A glutamine near the end of a helix stands at the centre of this site, with both loops of the nanobody's CDR1 and CDR2 and a tyrosine from CDR3 gathered around it. It belongs to our target, the HTH crp-type domain-containing protein from Scardovia inopinata.

Target sequence: MPKVEDRLTAFFTDLANKNQSSRVHLPISLSELASYLGTSPETLSRQMTLAAQEGRIIKLGRGNYQVKR

Starting nanobody: QVQLVESGGGLVQAGGSLRLSCAASGLTSSIIVTGWFRQAPGKEREFVAAITNRDRINYADSVKGRFTISRDNSKNTQYLQMNSLKPEDTAVYYCAADVYNGGSDDPGPVYWGQGTQVTVSS

Computed backbone of the complex, before any changes:
Amino acid sequence: MPKVEDRLTAFFTDLANKNQSSRVHLPISLSELASYLGTSPETLSRQMTLAAQEGRIIKLGRGNYQVKR
Amino acid sequence: QVQLVESGGGLVQAGGSLRLSCAASGLTSSIIVTGWFRQAPGKEREFVAAITNRDRINYADSVKGRFTISRDNSKNTQYLQMNSLKPEDTAVYYCAADVYNGGSDDPGPVYWGQGTQVTVSS
Repeated sequence: MPKVEDRLTAFFTDLANKNQSSRVHLPISLSELASYLGTSPETLSRQMTLAAQEGRIIKLGRGNYQVKR
Repeated sequence: QVQLVESGGGLVQAGGSLRLSCAASGLTSSIIVTGWFRQAPGKEREFVAAITNRDRINYADSVKGRFTISRDNSKNTQYLQMNSLKPEDTAVYYCAADVYNGGSDDPGPVYWGQGTQVTVSS
């Protein structure tokens, strides 16, 4: 029942924790991530944009991200 | 349709300070994140600092406490104040911006400035 926003935040936080680093590489495509999170690619795209605007992620390019918190 | 122009680079002794500016023009209302990357000779480009259109700020660990990013929306300009500079801060500094429609598979920031050289001598 968590919102897509919360599932997305948890996904990146868990990935950063596993890497023991705030810099992470997304191991799947964005369409695969959308499927994994149980959402549409369009909803994920909006949520990624919101996450960037809120500073929860910084897009570094080529599937790399800086994760805050 | 966004242009970014950096200024303020130069030569400074270790321990000194510089302030970089990045002026944005064009469709600037589309910018959701703006910030700085740097590239030293022989190294990959690395993230330095970013500020979002909601004033959320991020720094690379190597610059926290020494660098401060800020923005003046009335001038469409963001600034990087660099204090306590070290020789390892020597690099070309690039202003970068990401926008609302920056691509669905998202290569990272879409717009880049030309770069400004910062050289910190010991």

Numbering runs sequentially along each chain, with no antibody scheme. The glutamine is the target's Gln53, flanked by Ala52 and Glu54, and a nearby strand presents Ile58, Lys59 and Leu60. Every structure and binding change here is computed, and none is measured. Each variant edits the parent, meaning the best binder so far.

Is the effect of p.Val33Ile on affinity positive, negative, or null? Prediction: strongly negative. Val33, in CDR1, rests against the target's Ala52. With isoleucine, the model finds no reliable way to seat the binder. The edit adds just one carbon, which suggests very little spare room against the helix.

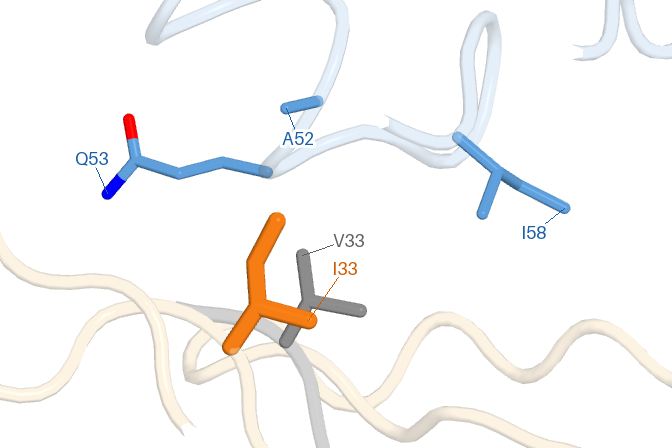
The p.Val33Ile edit near Ala52, Gln53 and Ile58, with the old side chain gray, the new one orange and target residues blue. These views use one predicted model apiece and draw its polar contacts as dashes; the discussion ignores those that don't recur across predictions.

Would p.Arg54Gly help or hurt the interaction with the target? Prediction: hurt, badly. Arg54, in CDR2, lies along the target's Gln53 and forms a salt bridge with Glu54. Glycine can do neither and makes a loop more flexible, and either change could explain why no convincing complex emerges.

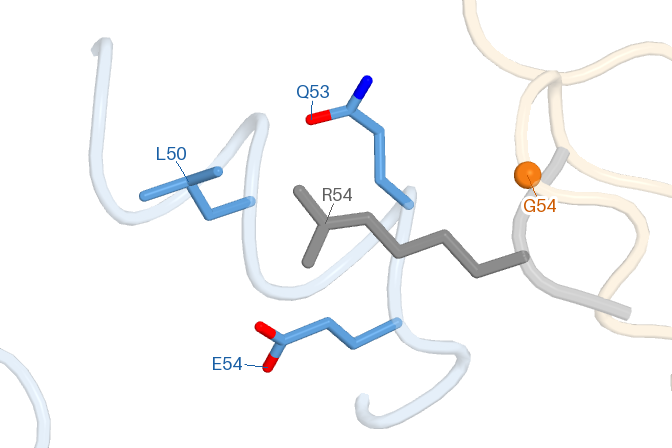
The p.Arg54Gly edit beside the target's Leu50, Gln53 and Glu54.

Would p.Gly102Pro, p.Ser104Asp and p.Pro109Ile together leave the nanobody binding any differently from the parent? Prediction: yes, far more weakly. In CDR3, Gly102 has no lasting contact, while Ser104 and Pro109 only graze the target's Leu30 and Lys59, respectively. The variant's placement becomes uncertain. Adding one proline and removing another may reshape the loop, but we cannot single out an edit.

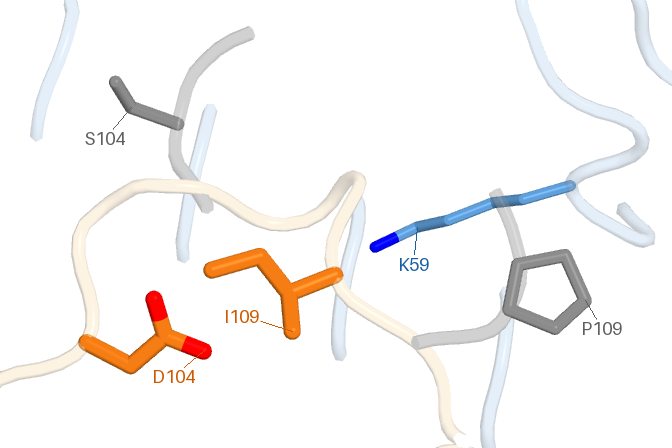
The p.Pro109Ile and p.Ser104Asp edits laid onto the parent's pose, with the target's Lys59.

Would swapping the parent for a variant with p.Ile32Leu, p.Val33Asn and p.Thr52Gln improve our binder? Prediction: no, a major setback. Ile32 and Val33 meet the target's Gln53 and Ala52, and CDR2's Thr52 hydrogen-bonds to the Gln53 backbone. Three residues facing the helix change shape at once, and no dependable arrangement remains to show which matters most.

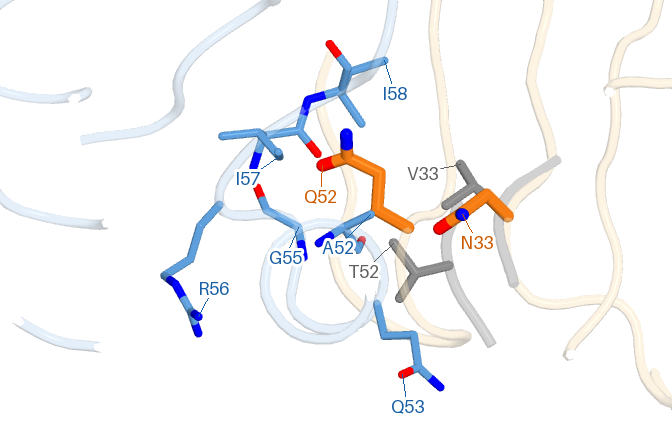
The p.Thr52Gln and p.Val33Asn edits laid onto the parent's pose, near the target's Ala52, Gln53 and Gly55.

If we swap in p.Val33Ala, does the binder hold on any differently? Prediction: yes, it loses much of its hold. Alanine no longer keeps contact with the target's Ala52, and the binder shifts. Its Arg45 gains a hydrogen bond to the target's Arg23, but its Phe47 leaves the target's Leu60 and its Asn58 leaves Ile58. With both larger and smaller side chains faring poorly, valine appears to be a close fit.

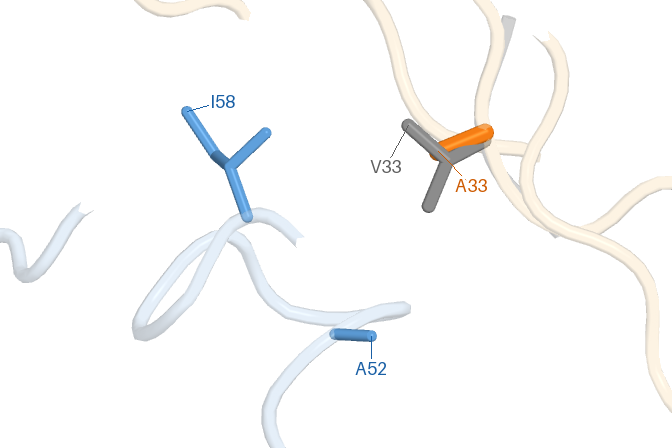
The p.Val33Ala edit beside the target's Ala52 and Ile58.

Is the joint effect of p.Thr52Ser, p.Asp55Gly and p.Ser104Asp on affinity positive, negative, or null? Prediction: essentially null, so the parent stays. Serine keeps threonine's hydroxyl and the hydrogen bond to the target's Gln53 backbone. Binder position 55 makes no lasting contact either way, and Asp104 only skims the target. Threonine's methyl group seems dispensable.

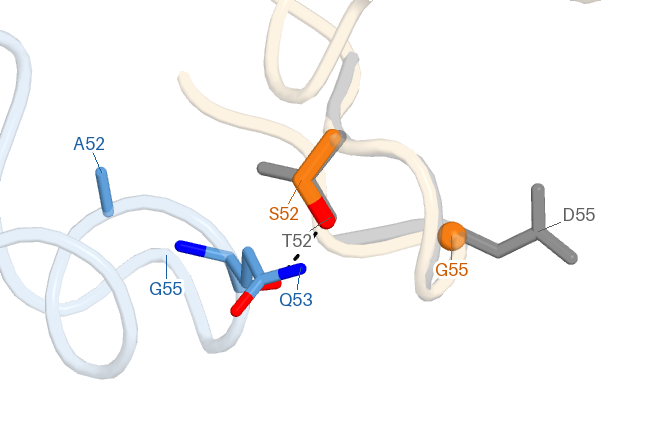
The p.Thr52Ser and p.Asp55Gly edits near the target's Ala52, Gln53 and Gly55.

Would p.Thr52Asn help or hurt the interaction? Prediction: hurt, severely. The model can no longer place the binder with any assurance. Asparagine can donate hydrogen bonds, but its amide is bulkier and reaches farther than a hydroxyl. The target's Gln53 backbone probably needs a donor at the distance that threonine and serine share.

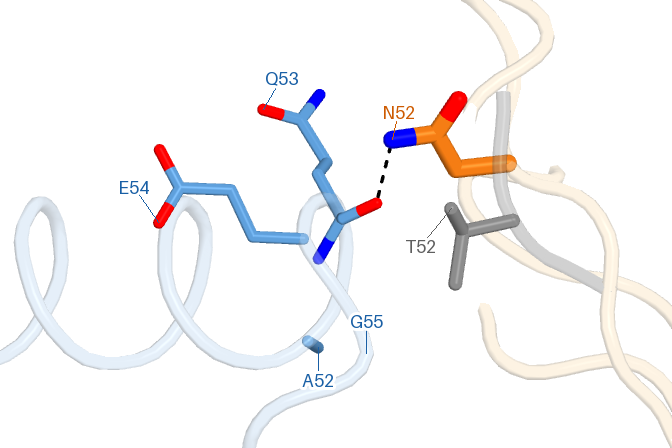
The p.Thr52Asn edit beside the target's helix end, Ala52 to Gly55.

Would p.Asp106Gln leave the nanobody binding any differently? Prediction: yes, much more weakly. Asp106, in CDR3, leans on the target's Lys59 and forms a salt bridge with it. Neutral glutamine cannot supply that charge, and no trustworthy complex results. This parent may depend on the pairing to steady its loop.

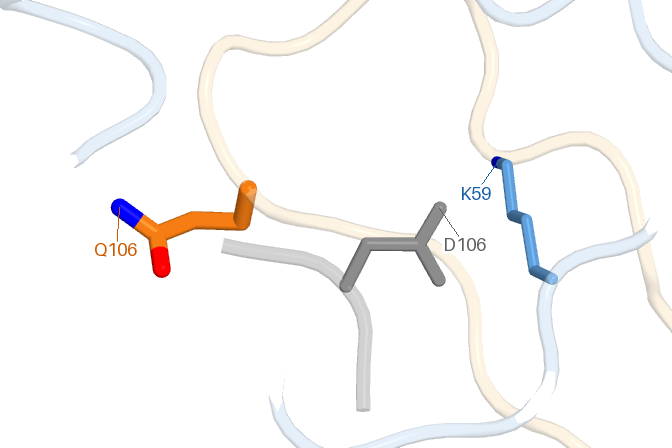
The p.Asp106Gln edit laid onto the parent's pose, with the target's Lys59.

Would swapping the parent for the p.Pro109Phe variant improve our binder? Prediction: yes, an improvement. Proline only brushes the target's Lys59, whereas phenylalanine settles against both Ile58 and Lys59. The binder's Gly103 also gains a backbone hydrogen bond to the target's Ser45. A broad nonpolar ring plausibly suits isoleucine and the hydrocarbon stem of lysine. This variant becomes the parent.

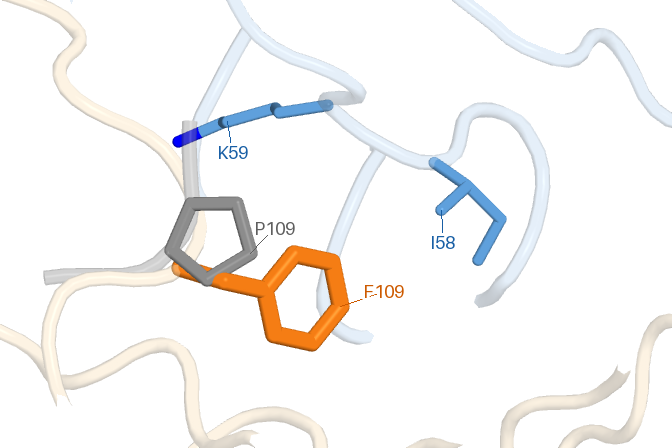
The p.Pro109Phe edit beside the target's Ile58 and Lys59.

If we swap in p.Ile32Leu, p.Arg54His and p.Gly108Val, does the binder hold on any differently? Prediction: yes, far less well. In the parent, Ile32 and Arg54 touch the target's Gln53, and Gly108 grazes Lys59. The variant finds no credible seat. Histidine, shorter and mostly uncharged, is a poor substitute in the salt bridge to the target's Glu54, though the other edits may share the blame.

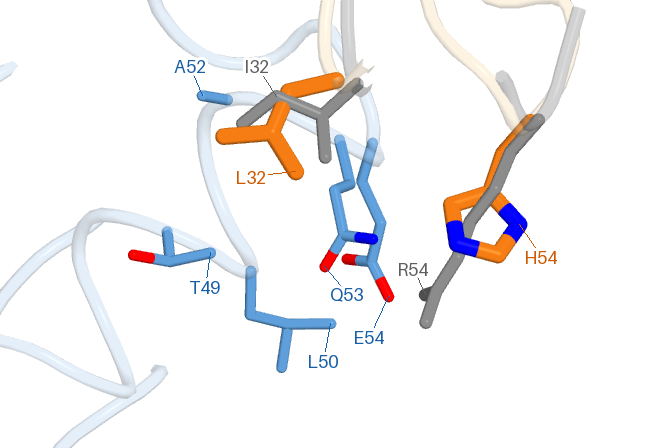
The p.Ile32Leu and p.Arg54His edits laid onto the parent's pose, near the target's Thr49, Gln53 and Glu54.

Is the effect of p.Phe109Leu on affinity positive, negative, or null? Prediction: negative. Leucine still reaches the target's Ile58, adds Leu60 and makes a backbone hydrogen bond with Lys59. Elsewhere, however, the binder's Phe47, Asn58 and Tyr100 lose their packing against the target's Leu60, Ile58 and Thr49, respectively. The larger ring may support the whole interface better, so we keep it.

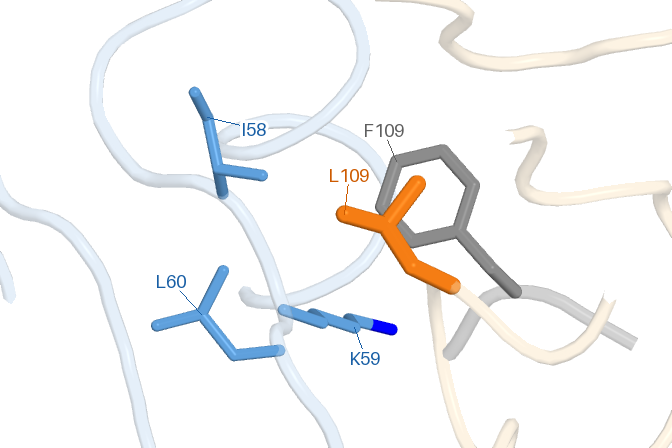
The p.Phe109Leu edit beside the target's Ile58, Lys59 and Leu60.

Would p.Val33Leu, p.Arg54Ser and p.Tyr100Phe together help or hurt? Prediction: hurt, greatly. The parent's residues meet the target's Ala52, Gln53, Glu54 and Thr49, while the variant has no reliable position. Enlarging Val33 and removing Arg54's charge both echo earlier setbacks, so we learn little about Tyr100's hydroxyl.

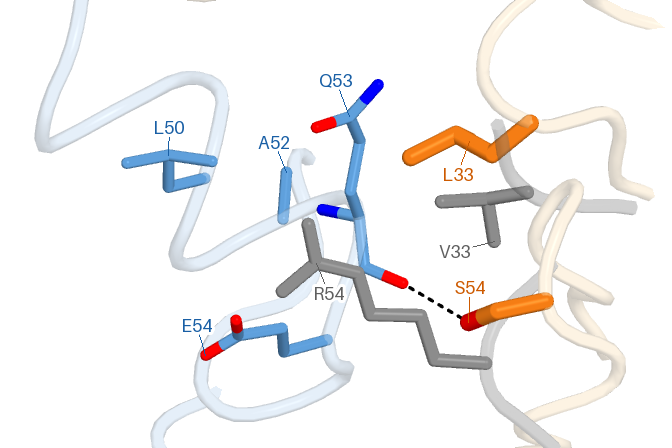
The p.Arg54Ser and p.Val33Leu edits near the target's Ala52, Gln53 and Glu54.

Would p.Thr52Ser, p.Arg56Lys and p.Pro107Asp leave the nanobody binding any differently? Prediction: yes, more strongly. Ser52 preserves the hydrogen bond to the target's Gln53 backbone. In CDR2, Lys56 stays against the target's Glu54 and also reaches Gly55. In CDR3, Asp107 lightly meets the target's Gly61, where proline had no lasting contact. Yet the binder's Asp106 loses its salt bridge to Lys59, so the contacts do not fully explain the gain. All three edits carry forward, with none credited alone.

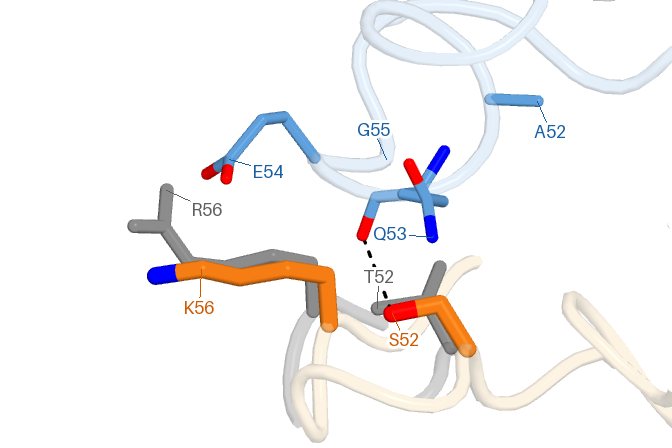
The p.Thr52Ser and p.Arg56Lys edits near the target's Gln53, Glu54 and Gly55.

Would swapping the parent for a variant with p.Asn53Thr, p.Gly108Glu and p.Phe109Tyr improve our binder? Prediction: no, a setback. Thr53, in CDR2, hydrogen-bonds to the target's Gln53, and Glu108 and Tyr109 both hydrogen-bond to Lys59. But the binder shifts, position 109 leaves the target's Ile58, and the binder's Asn58 loses its bond to the target's Gly55 backbone. The new polar contacts apparently fail to repay those losses.

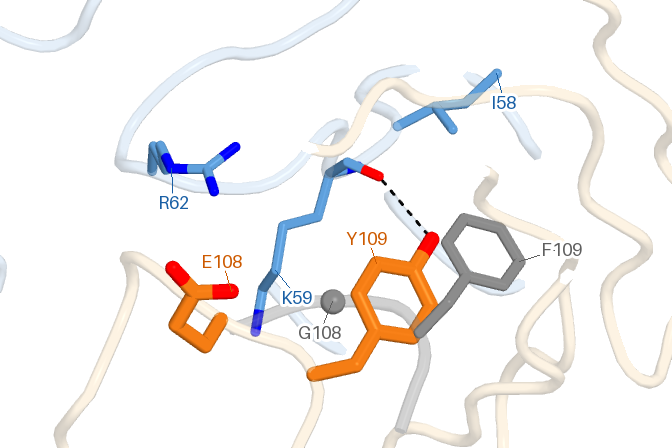
The p.Phe109Tyr and p.Gly108Glu edits near the target's Ile58, Lys59 and Arg62.

If we swap in p.Ala50Phe, does the binder hold on any differently? Prediction: yes, its hold is much weaker. Ala50, in CDR2, scarcely reaches the target's Ile58, while phenylalanine presses against Ile58 and Gly55. Meanwhile the binder's Ile57 loses its backbone hydrogen bond to the target's Lys68, and its Tyr100 parts from Thr49. The ring may act as a wedge between the proteins.

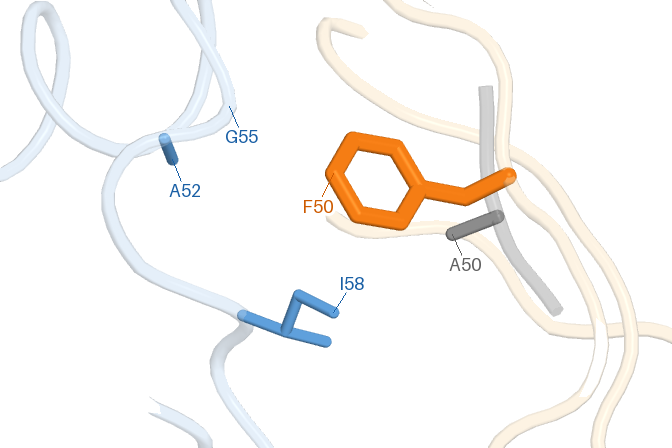
The p.Ala50Phe edit beside the target's Ala52, Gly55 and Ile58.

Is the effect of p.Asp98Gln on affinity positive, negative, or null? Prediction: positive. Asp98, in CDR3, began with a salt bridge to the target's Lys59 but only grazes it in this parent. Glutamine hydrogen-bonds to that lysine's backbone, plausibly because it is longer and has a donor that aspartate lacks. The binder's Asp61 and Tyr100 gain hydrogen bonds to the target's Ser22 and Gln53, although its Phe47 and Asp106 give up some contacts. This variant becomes the parent.

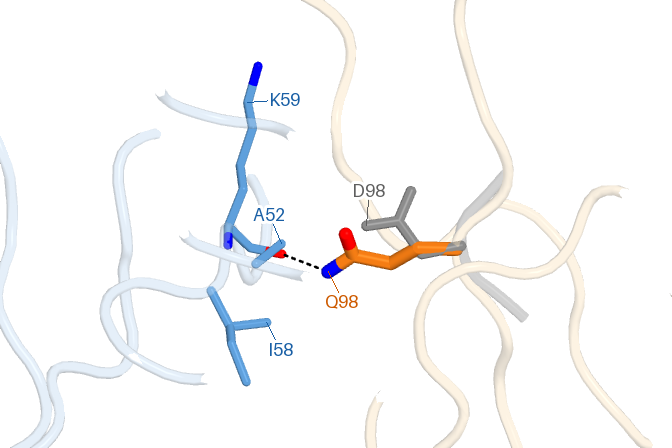
The p.Asp98Gln edit near the target's Ala52, Ile58 and Lys59.

Would p.Asp106Lys help or hurt the interaction? Prediction: neither, really, and the parent stays. Both residues merely brush the target's Lys59. Why should reversing the charge be harmless when removing it was so costly? Probably because the earlier parent used that salt bridge and this one no longer does.

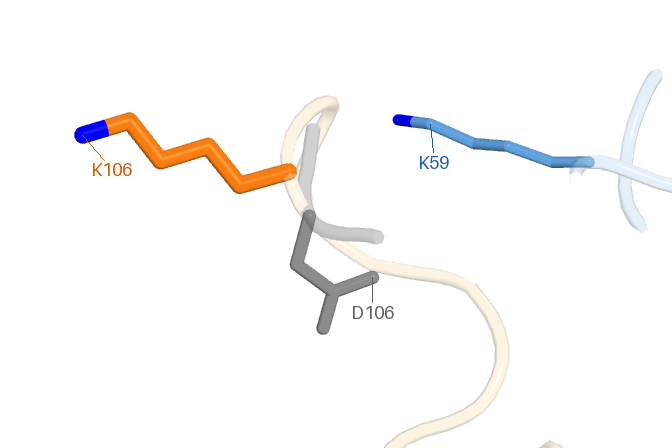
The p.Asp106Lys edit beside the target's Lys59.

Would p.Lys56Leu leave the nanobody binding any differently? Prediction: no, essentially no differently. Leucine lies against the target's Glu54 as lysine does. The binder's Asn58 gains a hydrogen bond to the target's Gln66, while its Ile32 slips off Gln53. Position 56 seems to need no positive charge, though we keep the parent's lysine.

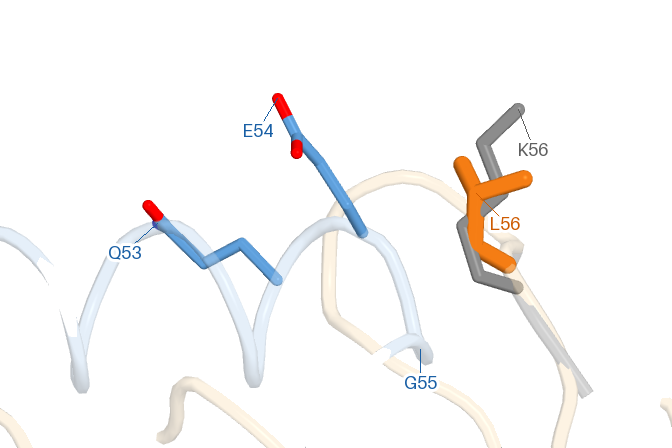
The p.Lys56Leu edit beside the target's Gln53, Glu54 and Gly55.

Would swapping the parent for the p.Tyr100Gln variant improve our binder? Prediction: no, a lateral change. Tyr100 rests on the target's Thr49 and hydrogen-bonds to Gln53. Glutamine sustains neither contact, and the binder's Asn53 also loses its bond to Gln53. The contacts do not explain why this costs so little, and the parent stays.

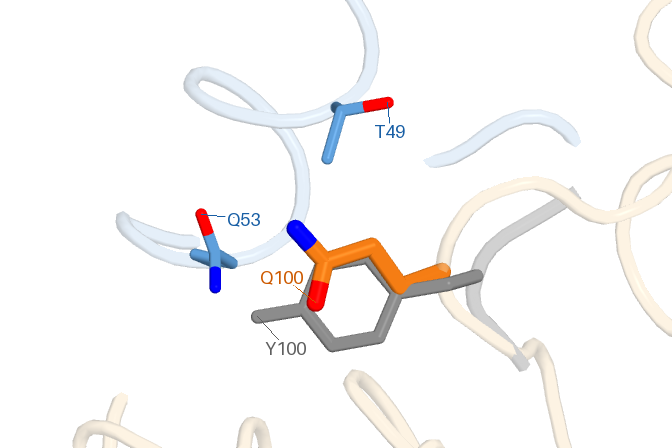
The p.Tyr100Gln edit near the target's Thr49 and Gln53.

The best design therefore carries p.Thr52Ser, p.Arg56Lys, p.Asp98Gln, p.Pro107Asp and p.Pro109Phe. It is predicted to bind far better than the start, with a confidently modelled interface.

Final nanobody: QVQLVESGGGLVQAGGSLRLSCAASGLTSSIIVTGWFRQAPGKEREFVAAISNRDKINYADSVKGRFTISRDNSKNTQYLQMNSLKPEDTAVYYCAAQVYNGGSDDDGFVYWGQGTQVTVSS

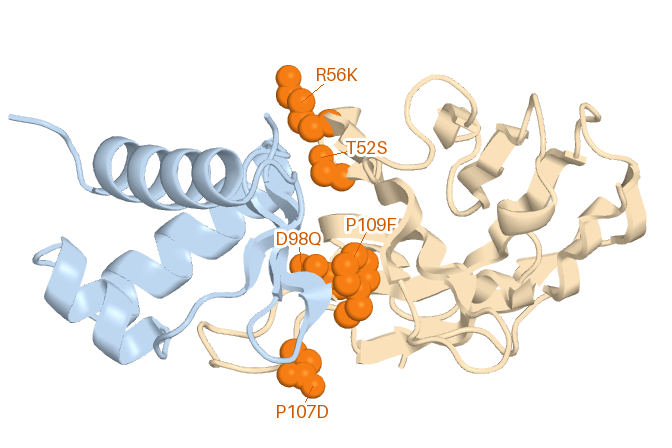
The whole final complex, with the target pale blue, the binder pale orange and side chains that differ from the start as orange spheres.

So what does this target want? At its helix, the predictions favor a precise fit: valine at binder position 33 against Ala52, serine or threonine at 52 for the Gln53 backbone, and arginine at 54 to span Gln53 and Glu54. Along its strand, they favor phenylalanine at binder position 109, which ends up against Ile58 and Leu60, and glutamine at 98 for the Lys59 backbone. The binder's Phe47, Ile57 and Asn58 are never edited, but their contacts with the target slip in several weaker variants and look worth preserving.

Binder positions 56, 100 and 106 each tolerate a very different side chain in the final design, although 106 is sensitive while its salt bridge is in use. The predictions argue against resizing Val33, putting an amide at 52, stripping away Arg54, or forcing a ring into position 50. They also argue against buying a new local contact by disturbing the fit elsewhere.